# Mutating a nanobody against a Stenotrophomonas response regulator

The site on this Stenotrophomonas response regulator posed a mixed chemical problem: a binder had to satisfy the backbone of a strand while covering neighbouring helices that carried both hydrophobic and positively charged side chains. All structures, and all effects of mutation on binding, were computed rather than measured.

Target sequence: MPEARPSERNVHRGDDDQIPLPETIVIADANPWVRRELNQHLHPHFGADTIADARSPSEVLQQIADPRCRVLVIDPCMPTIGQTDGIPLLRRVCCLRRDLQILVLARQPQNLLRDKALPRQIAHVCGKNISAAWLRRFIDRALAEAEAA

Starting nanobody: QVQLVESGGGLVQAGGSLRLSCAVSGRTSDYNALGWFRQAPGKEREFVAGIIITQDMFYVADSAKGRFTISRDNAKNSVYLQMDSLKPEDTALYYCAALRATPDTDITDPSAVDYWGQGTQVTVSS

Co-folded model of the target and the binder:
């Protein structure tokens, strides 16, 4: 039986004023090994509380609906019934959040970039073998750019 | 130490296409990123598209999204810019660029570029 705890807002009012800026990073990939590896690289730098996982298109859309989400790192080719292409998900993401910083992780980045249907908001596509240092630095810049906007 | 030679520029009508090529020679250890910049008359040089080779990471400027595609041919040590749906505002001198980027490098910044080509003119008439 699910339990909601709305009273937490009442108990923690003093501490809530000290909460850091709402910087939320979403890591979206259907493969749990990929999510685990990415989190291992990112948790030491960003903290586990700032990173949320999404394993399906519906979880992606739920996570980015929160305006605290500023950065999305996504493999859009998530399993759905009868669909593997990823472009429809990216289009919905871009339609919902025009202010979101998006890094697409693709097995074949050049193939995705050739697709004329790729939304114009998608400016950053890289291979899934991106190193931790490059990924961390991209997220640092994306968070900083989101604050300046 | 690294030399860049662009080709493929020219005059094209609006809505048309061009493919720019950049032949890269010299020490491959001196760069890990390649890209295209452009400079229109009276404007500053601006980033168009780029690749961080070691990360298979691709960048595309807002003005080029959906119209321009950057690609690379490892065998020929060349980088290409396919330009479709060209507009008169794309008229510019297009430069191939090479740099040795680190995670701290902003590859869209012209001051980060280590090597420039001489440029190839693209003119789009209405």
């Amino acid at each position: 039986m699910p339990e909601a705890r709305p009273s937490e807002r009442n108990v923690h009012r003093g501490d809530d004023d000290q909460i850091p800026l709402p910087e939320t990073i979403v890591i979206a990939d259907a493969n749990p090994w990929v999510r685990r590896e990415l989190n291992q690289h990112l948790h030491p730098h960003f903290g586990a509380d700032t990173i949320a996982d999404a394993r399906s298109p519906s979880e992606v859309l739920q996570q980015i609906a929160d305006p605290r989400c500023r950065v999305l790192v996504i493999d859009p080719c998530m399993p759905t019934i009868g669909q593997t292409d990823g472009i429809p998900l990216l289009r919905r993401v871009c339609c919902l959040r025009r202010d979101l910083q998006i890094l697409v992780l693709a097995r074949q980045p050049q193939n995705l970039l050739r697709d004329k249907a790729l939304p114009r908001q998608i400016a950053h596509v890289c291979g899934k073998n991106i190193s931790a240092a490059w990924l961390r630095r991209f997220i640092d810049r994306a968070l900083a750019e989101a604050e300046a906007a | 130490q690294v030399q860049l030679v662009e080709s493929g520029g020219g005059l094209v009508q609006a809505g048309g296409s061009l493919r720019l090529s950049c032949a890269v020679s010299g020490r491959t250890s001196d760069y890990n990123a390649l890209g295209w910049f452009r400079q229109a008359p009276g404007k500053e040089r601006e980033f168009v598209a780029g690749i961080i080779i070691t990360q298979d990471m691709f960048y595309v400027a807002d003005s080029a999204k959906g119209r321009f595609t950057i690609s690379r041919d490892n065998a020929k040590n060349s980088v290409y810019l396919q330009m479709d749906s060209l507009k008169p505002e794309d008229t510019a001198l297009y430069y191939c660029a090479a740099l040795r980027a680190t995670p701290d490098t902003d590859i869209t910044d012209p001051s980060a570029v280590d090597y420039w080509g001489q440029g190839t003119q693209v003119t789009v008439s209405s």

Numbering ran sequentially along each chain, without an antibody scheme. Initially, the nanobody's CDR2 lay along the target strand at V125 and G127, while CDR3 met the target helix bearing W134, R137 and R141. Each step mutated the reference, meaning the best nanobody so far.

## 1. D56L, T102D and P103L

Together, D56L, T102D and P103L ranked far worse than the starting design. D56 had touched target P109 and bonded to G127 through its backbone, T102 had grazed target W134, and P103 had rested against target A133, W134 and R137. The variant could not be placed reliably, and no single mutation could be blamed.

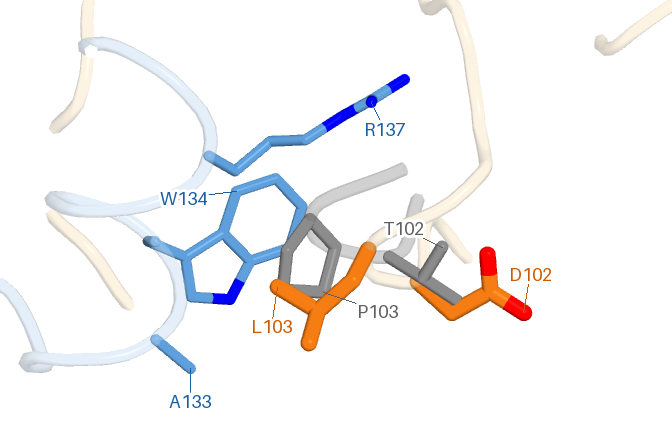
P103L and T102D near target A133, W134 and R137, with old side chains gray, new ones orange and target residues blue. Throughout, dashed lines are the polar contacts of just the one model drawn; the text follows the consensus of the predictions, so the two can differ.

## 2. F58Y and D106R

The modelled interface improved with F58Y and D106R, and this variant became the reference. Tyrosine preserved the ring's contacts with target P109, Q110 and L113 and added a hydrogen bond to Q110. R106, replacing an aspartate that had grazed target R141, brought positive charge near target R137 and R141, so tyrosine seemed the likelier contributor.

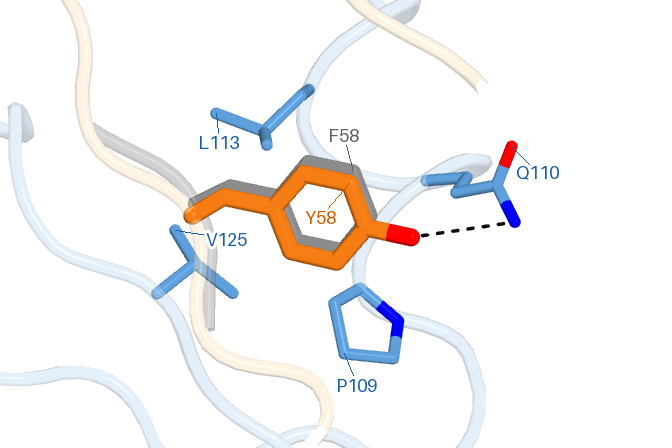
F58Y beside target P109, Q110, L113 and V125.

## 3. Q55E

Q55E was predicted to be neutral and was not adopted. Glutamate, similar in shape to glutamine, retained the hydrogen bonds to target S131 and the contact with W134. A backbone bond to target G127 disappeared, as did binder T69's contact with target R114, at no evident net cost.

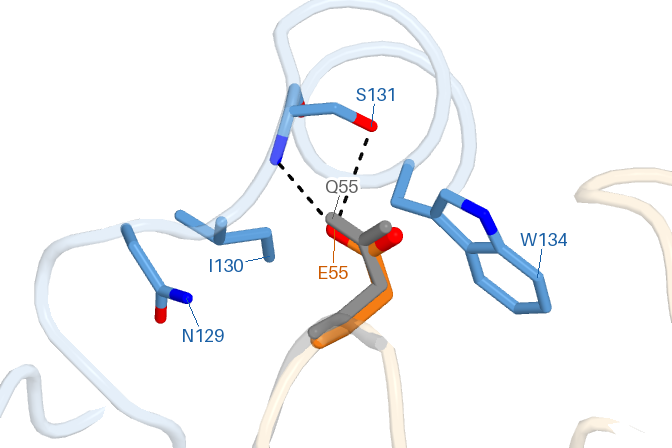
Q55E beside target N129, I130, S131 and W134.

## 4. M57V, Y58F and V113Y

Predicted binding was far weaker with M57V, Y58F and V113Y, and no dependable bound arrangement emerged. M57 had reached target C126 and F138, which the shorter valine might not do, and phenylalanine lacked the hydroxyl for target Q110. Binder V113 had made no consistent contact. The three effects could not be separated.

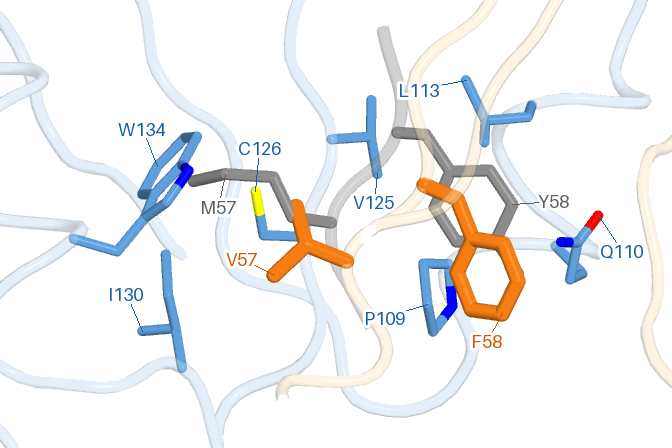
Y58F and M57V near target P109, Q110, L113 and C126.

## 5. Y58F

On its own, Y58F ranked worse. The ring still lay against target P109, Q110 and L113, and the backbone still paired with V125, but the hydrogen bond to Q110 was gone. The hydroxyl therefore appeared useful in this background, and Y58 stayed.

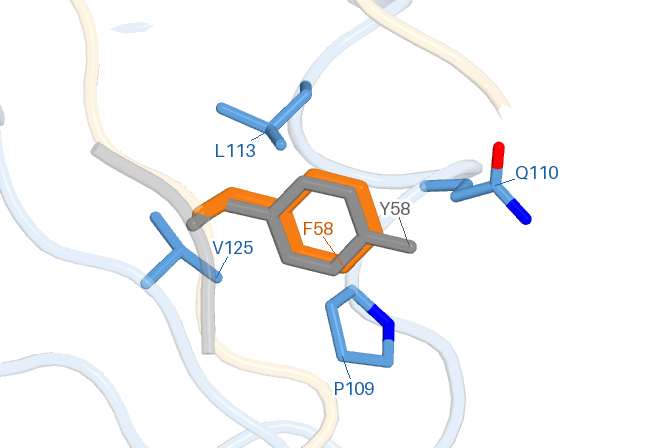
Y58F beside target P109, Q110, L113 and V125.

## 6. T102L

T102L was predicted to be strongly deleterious. Threonine and leucine both only brushed target W134, although binder T69 lost its contact with target R114. These contacts did not explain so large a decline.

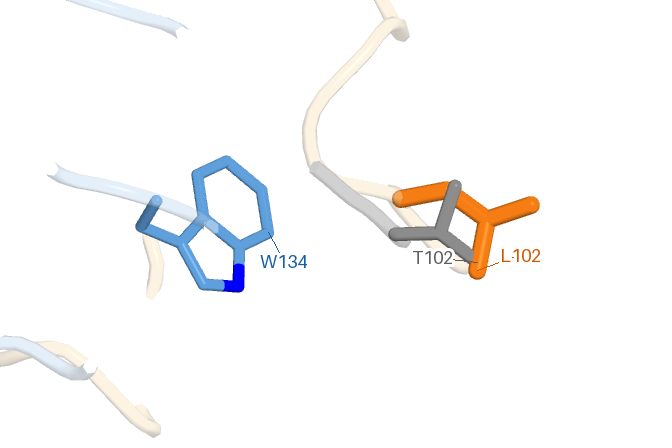
T102L near target W134.

## 7. Q55I, D56L and A101F

The combination of Q55I, D56L and A101F ranked far worse, leaving the binding geometry uncertain. Isoleucine could not reproduce the side-chain hydrogen bonding of Q55 to target S131. D56 had adjoined target P109 and G127, and A101 had touched target W134. Lost polarity or added bulk might have been responsible.

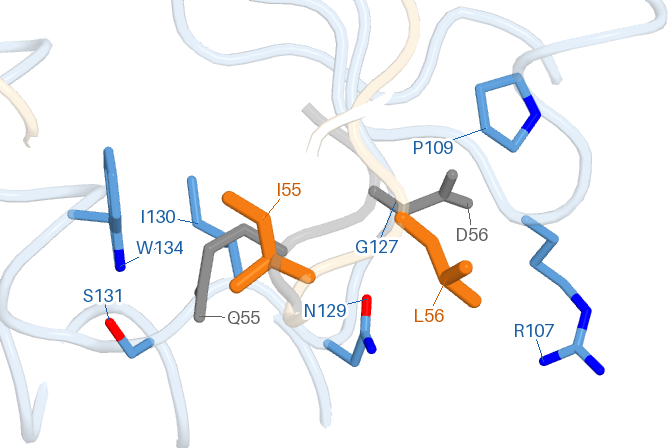
Q55I and D56L near target P109, G127, S131 and W134.

## 8. D56T and Y58W

Predicted affinity was much lower after D56T and Y58W, and the complex could not be modelled with confidence. Both original residues had paired with the target backbone, D56 at G127 and Y58 at V125. A branched threonine or a larger indole ring may have disturbed that alignment.

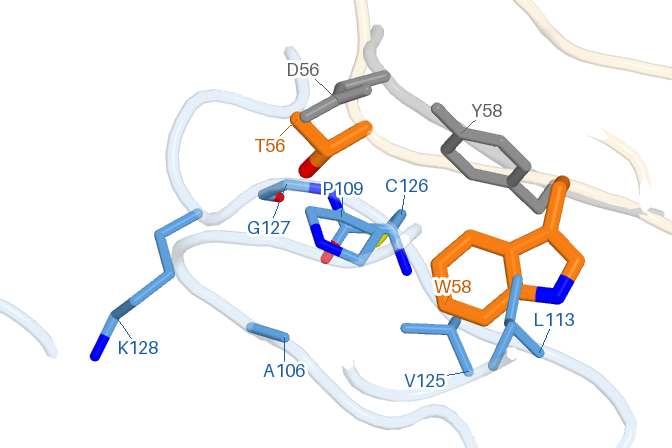
Y58W and D56T, overlaid on the reference pose, near target P109, L113, V125 and G127.

## 9. Y58V and T102M

Y58V with T102M also ranked far worse and yielded no reliable placement. Valine removed the ring that had covered target P109, Q110 and L113. T102 had scarcely reached target W134, but its sensitivity in step 6 meant that either mutation could have contributed.

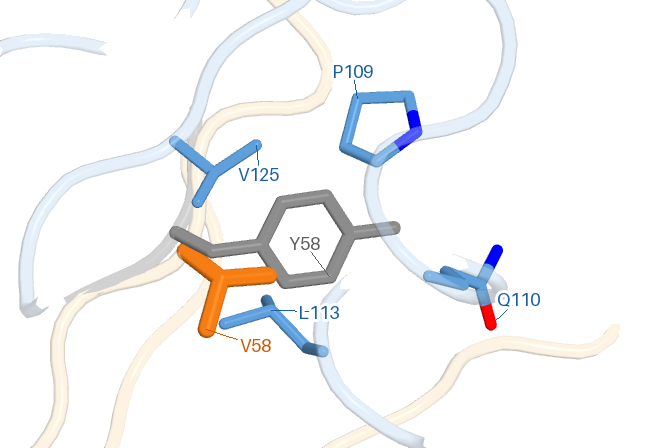
Y58V, overlaid on the reference pose, beside target P109, Q110, L113 and V125.

## 10. Q55R

Q55R alone made predicted binding far weaker, with no well-defined complex. Glutamine had hydrogen-bonded to target S131 while lying against W134. Since glutamate had been tolerated, arginine's greater length or positive charge probably suited this spot poorly.

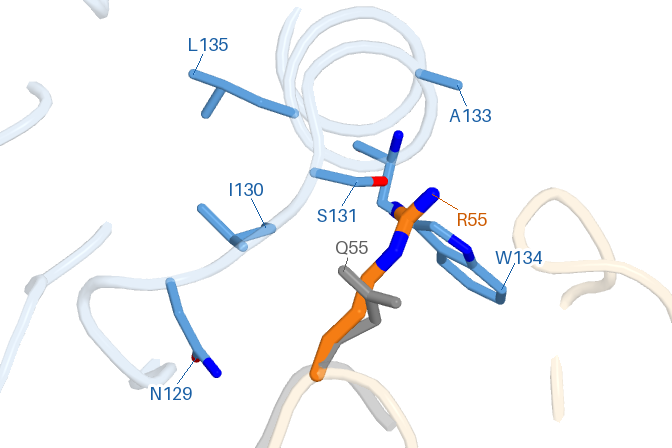
Q55R, overlaid on the reference pose, near target N129, S131 and W134.

## 11. Y58L

Y58L ranked far below the reference, and its orientation on the target was unresolved. Leucine was hydrophobic but lacked the flat ring that had met target P109, Q110 and L113. The milder effect of phenylalanine suggested that the ring mattered more than the hydroxyl.

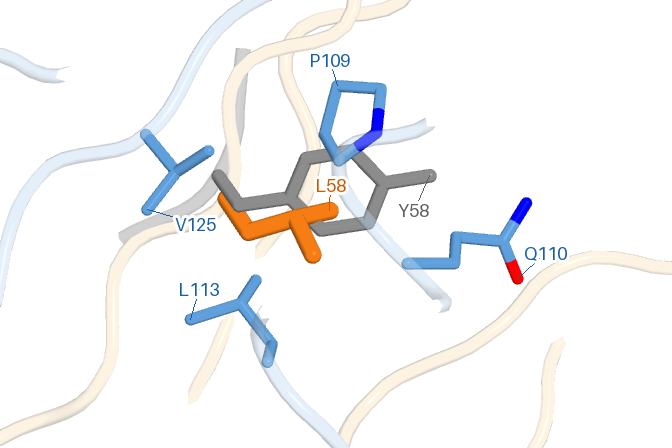
Y58L, overlaid on the reference pose, beside target P109, Q110, L113 and V125.

## 12. Q55E and Y58F

Predicted affinity was essentially unchanged by Q55E with Y58F, so the reference stood. E55 kept its contacts with target S131 and W134 but lacked the backbone bond to G127, and F58 lost the hydrogen bond to target Q110. Because Y58F alone had ranked worse, the hydroxyl's value seemed to depend on context, for reasons the contacts did not reveal.

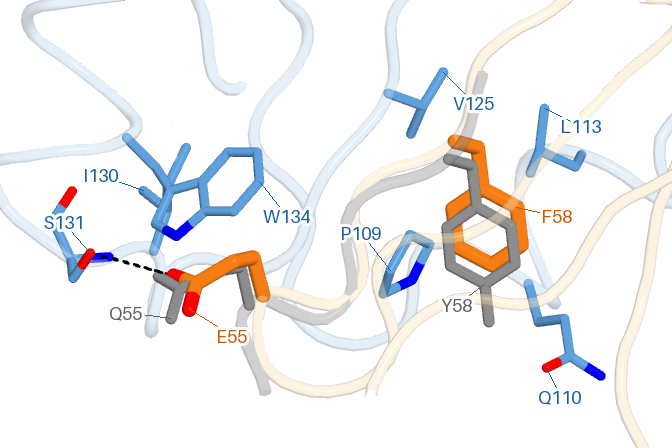
Y58F and Q55E near target P109, Q110, S131 and W134.

## 13. Q55E, M57Y and R106D

Q55E, M57Y and R106D were jointly predicted to be beneficial, and all entered the reference. Whereas methionine had touched target C126 and F138, Y57 lay against C126 and H124 and hydrogen-bonded to the histidine. Restoring D106 presumably relieved repulsion from target R137 and R141, while E55 maintained its bonds to target S131.

Elsewhere, binder Y59 met target A123, the P103 backbone gained a bond to target R137, and the D104 backbone lost one to target R141. The gain could not be assigned to any one mutation.

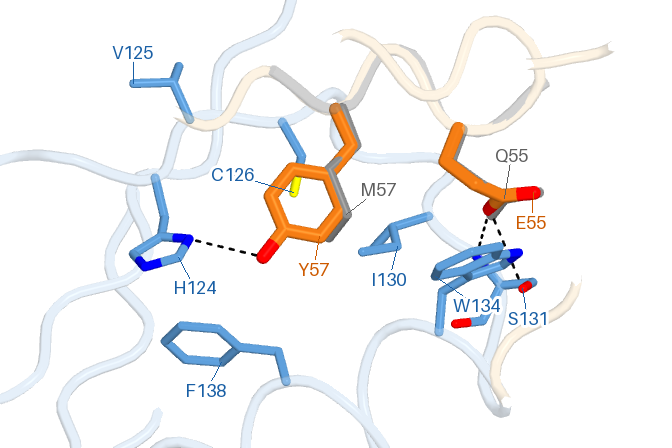
Q55E and M57Y near target H124, C126, S131, W134 and F138.

## 14. P103L and D104N

The modelled interface deteriorated sharply with P103L and D104N. Leucine kept proline's contacts with target A133, W134 and R137, but N104 lost aspartate's marginal contact with R137, and binder A101 parted from target W134. New contacts elsewhere, including binder Y57 with target F138, did not compensate. Losing proline's rigidity, or a negative charge near the target arginines, was a plausible cause.

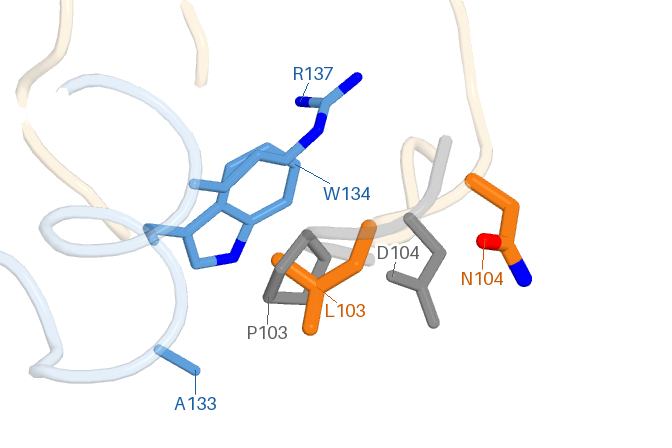
P103L and D104N beside target A133, W134 and R137.

## 15. D56E, A101Y and T105A

A variant carrying D56E, A101Y and T105A ranked far worse. E56 retained the contacts with target P109 and G127, and Y101 still touched target W134. A105 lost threonine's backbone bond to target R141 and only skimmed R137. Because alanine could in principle make that bond, the loop may have shifted, though the responsible mutation was unclear.

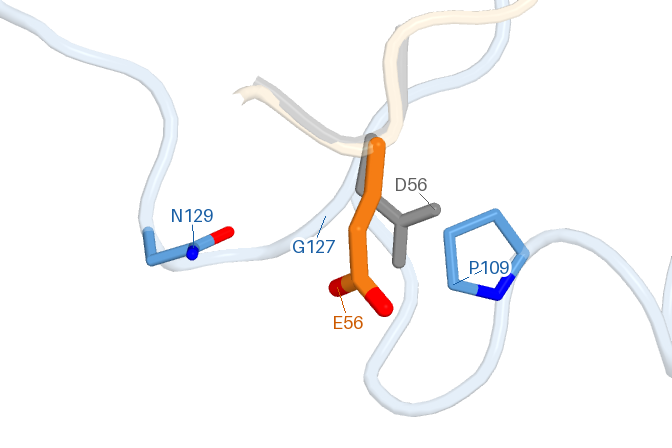
D56E beside target P109, G127 and N129.

## 16. T105M

Predicted binding was stronger with T105M, which was retained. The backbone hydrogen bond at this position moved from target R141 to R137, binder I107 came against target W134, and binder V60 replaced Y59 in packing against target A123. Methionine's side chain showed no target contact, suggesting an indirect effect through the shape of CDR3.

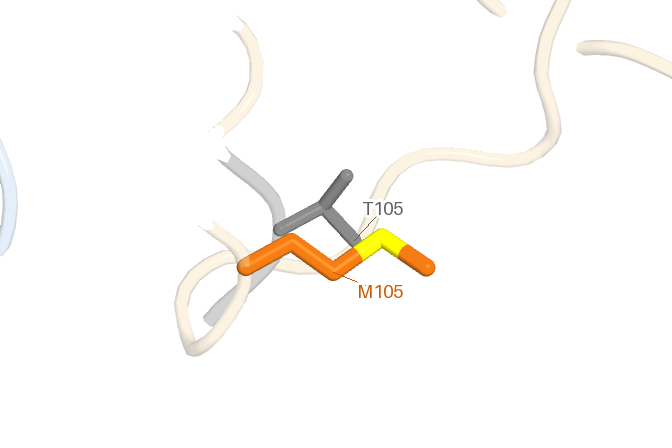
T105M, with no target residue near enough to be drawn.

## The resulting design

The best design overall carried Q55E, M57Y, F58Y and T105M. It ranked far better than the start, and its interface was predicted with confidence.

Final nanobody: QVQLVESGGGLVQAGGSLRLSCAVSGRTSDYNALGWFRQAPGKEREFVAGIIITEDYYYVADSAKGRFTISRDNAKNSVYLQMDSLKPEDTALYYCAALRATPDMDITDPSAVDYWGQGTQVTVSS

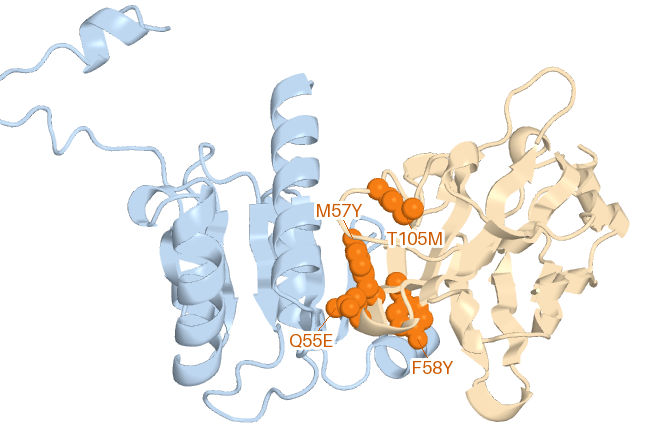
The final complex, with the target pale blue, the binder pale orange and side chains that differ from the start as orange spheres.

The predictions favored a binder whose backbone at positions 56, 58 and 60 paired with target G127, V125 and A123. Along this stretch they preferred glutamine or glutamate at 55 for target S131, and a six-membered aromatic ring at 58 against target P109, Q110 and L113. Tyrosine served best there, although its bond to Q110 was absent from the final model. Y57, facing target H124, was supported only in combination, and binder D84 supplied a salt bridge to target K116.

At the helix, the favored design surrounded target W134 with binder I52, E55, A101, P103 and I107, kept T102 and the acidic D104 and D106, and carried methionine at 105. The predictions argued most directly against arginine at 55 and leucine at 58 or 102. Replacing D56, A101 or P103 also fared poorly, though only ever alongside other mutations.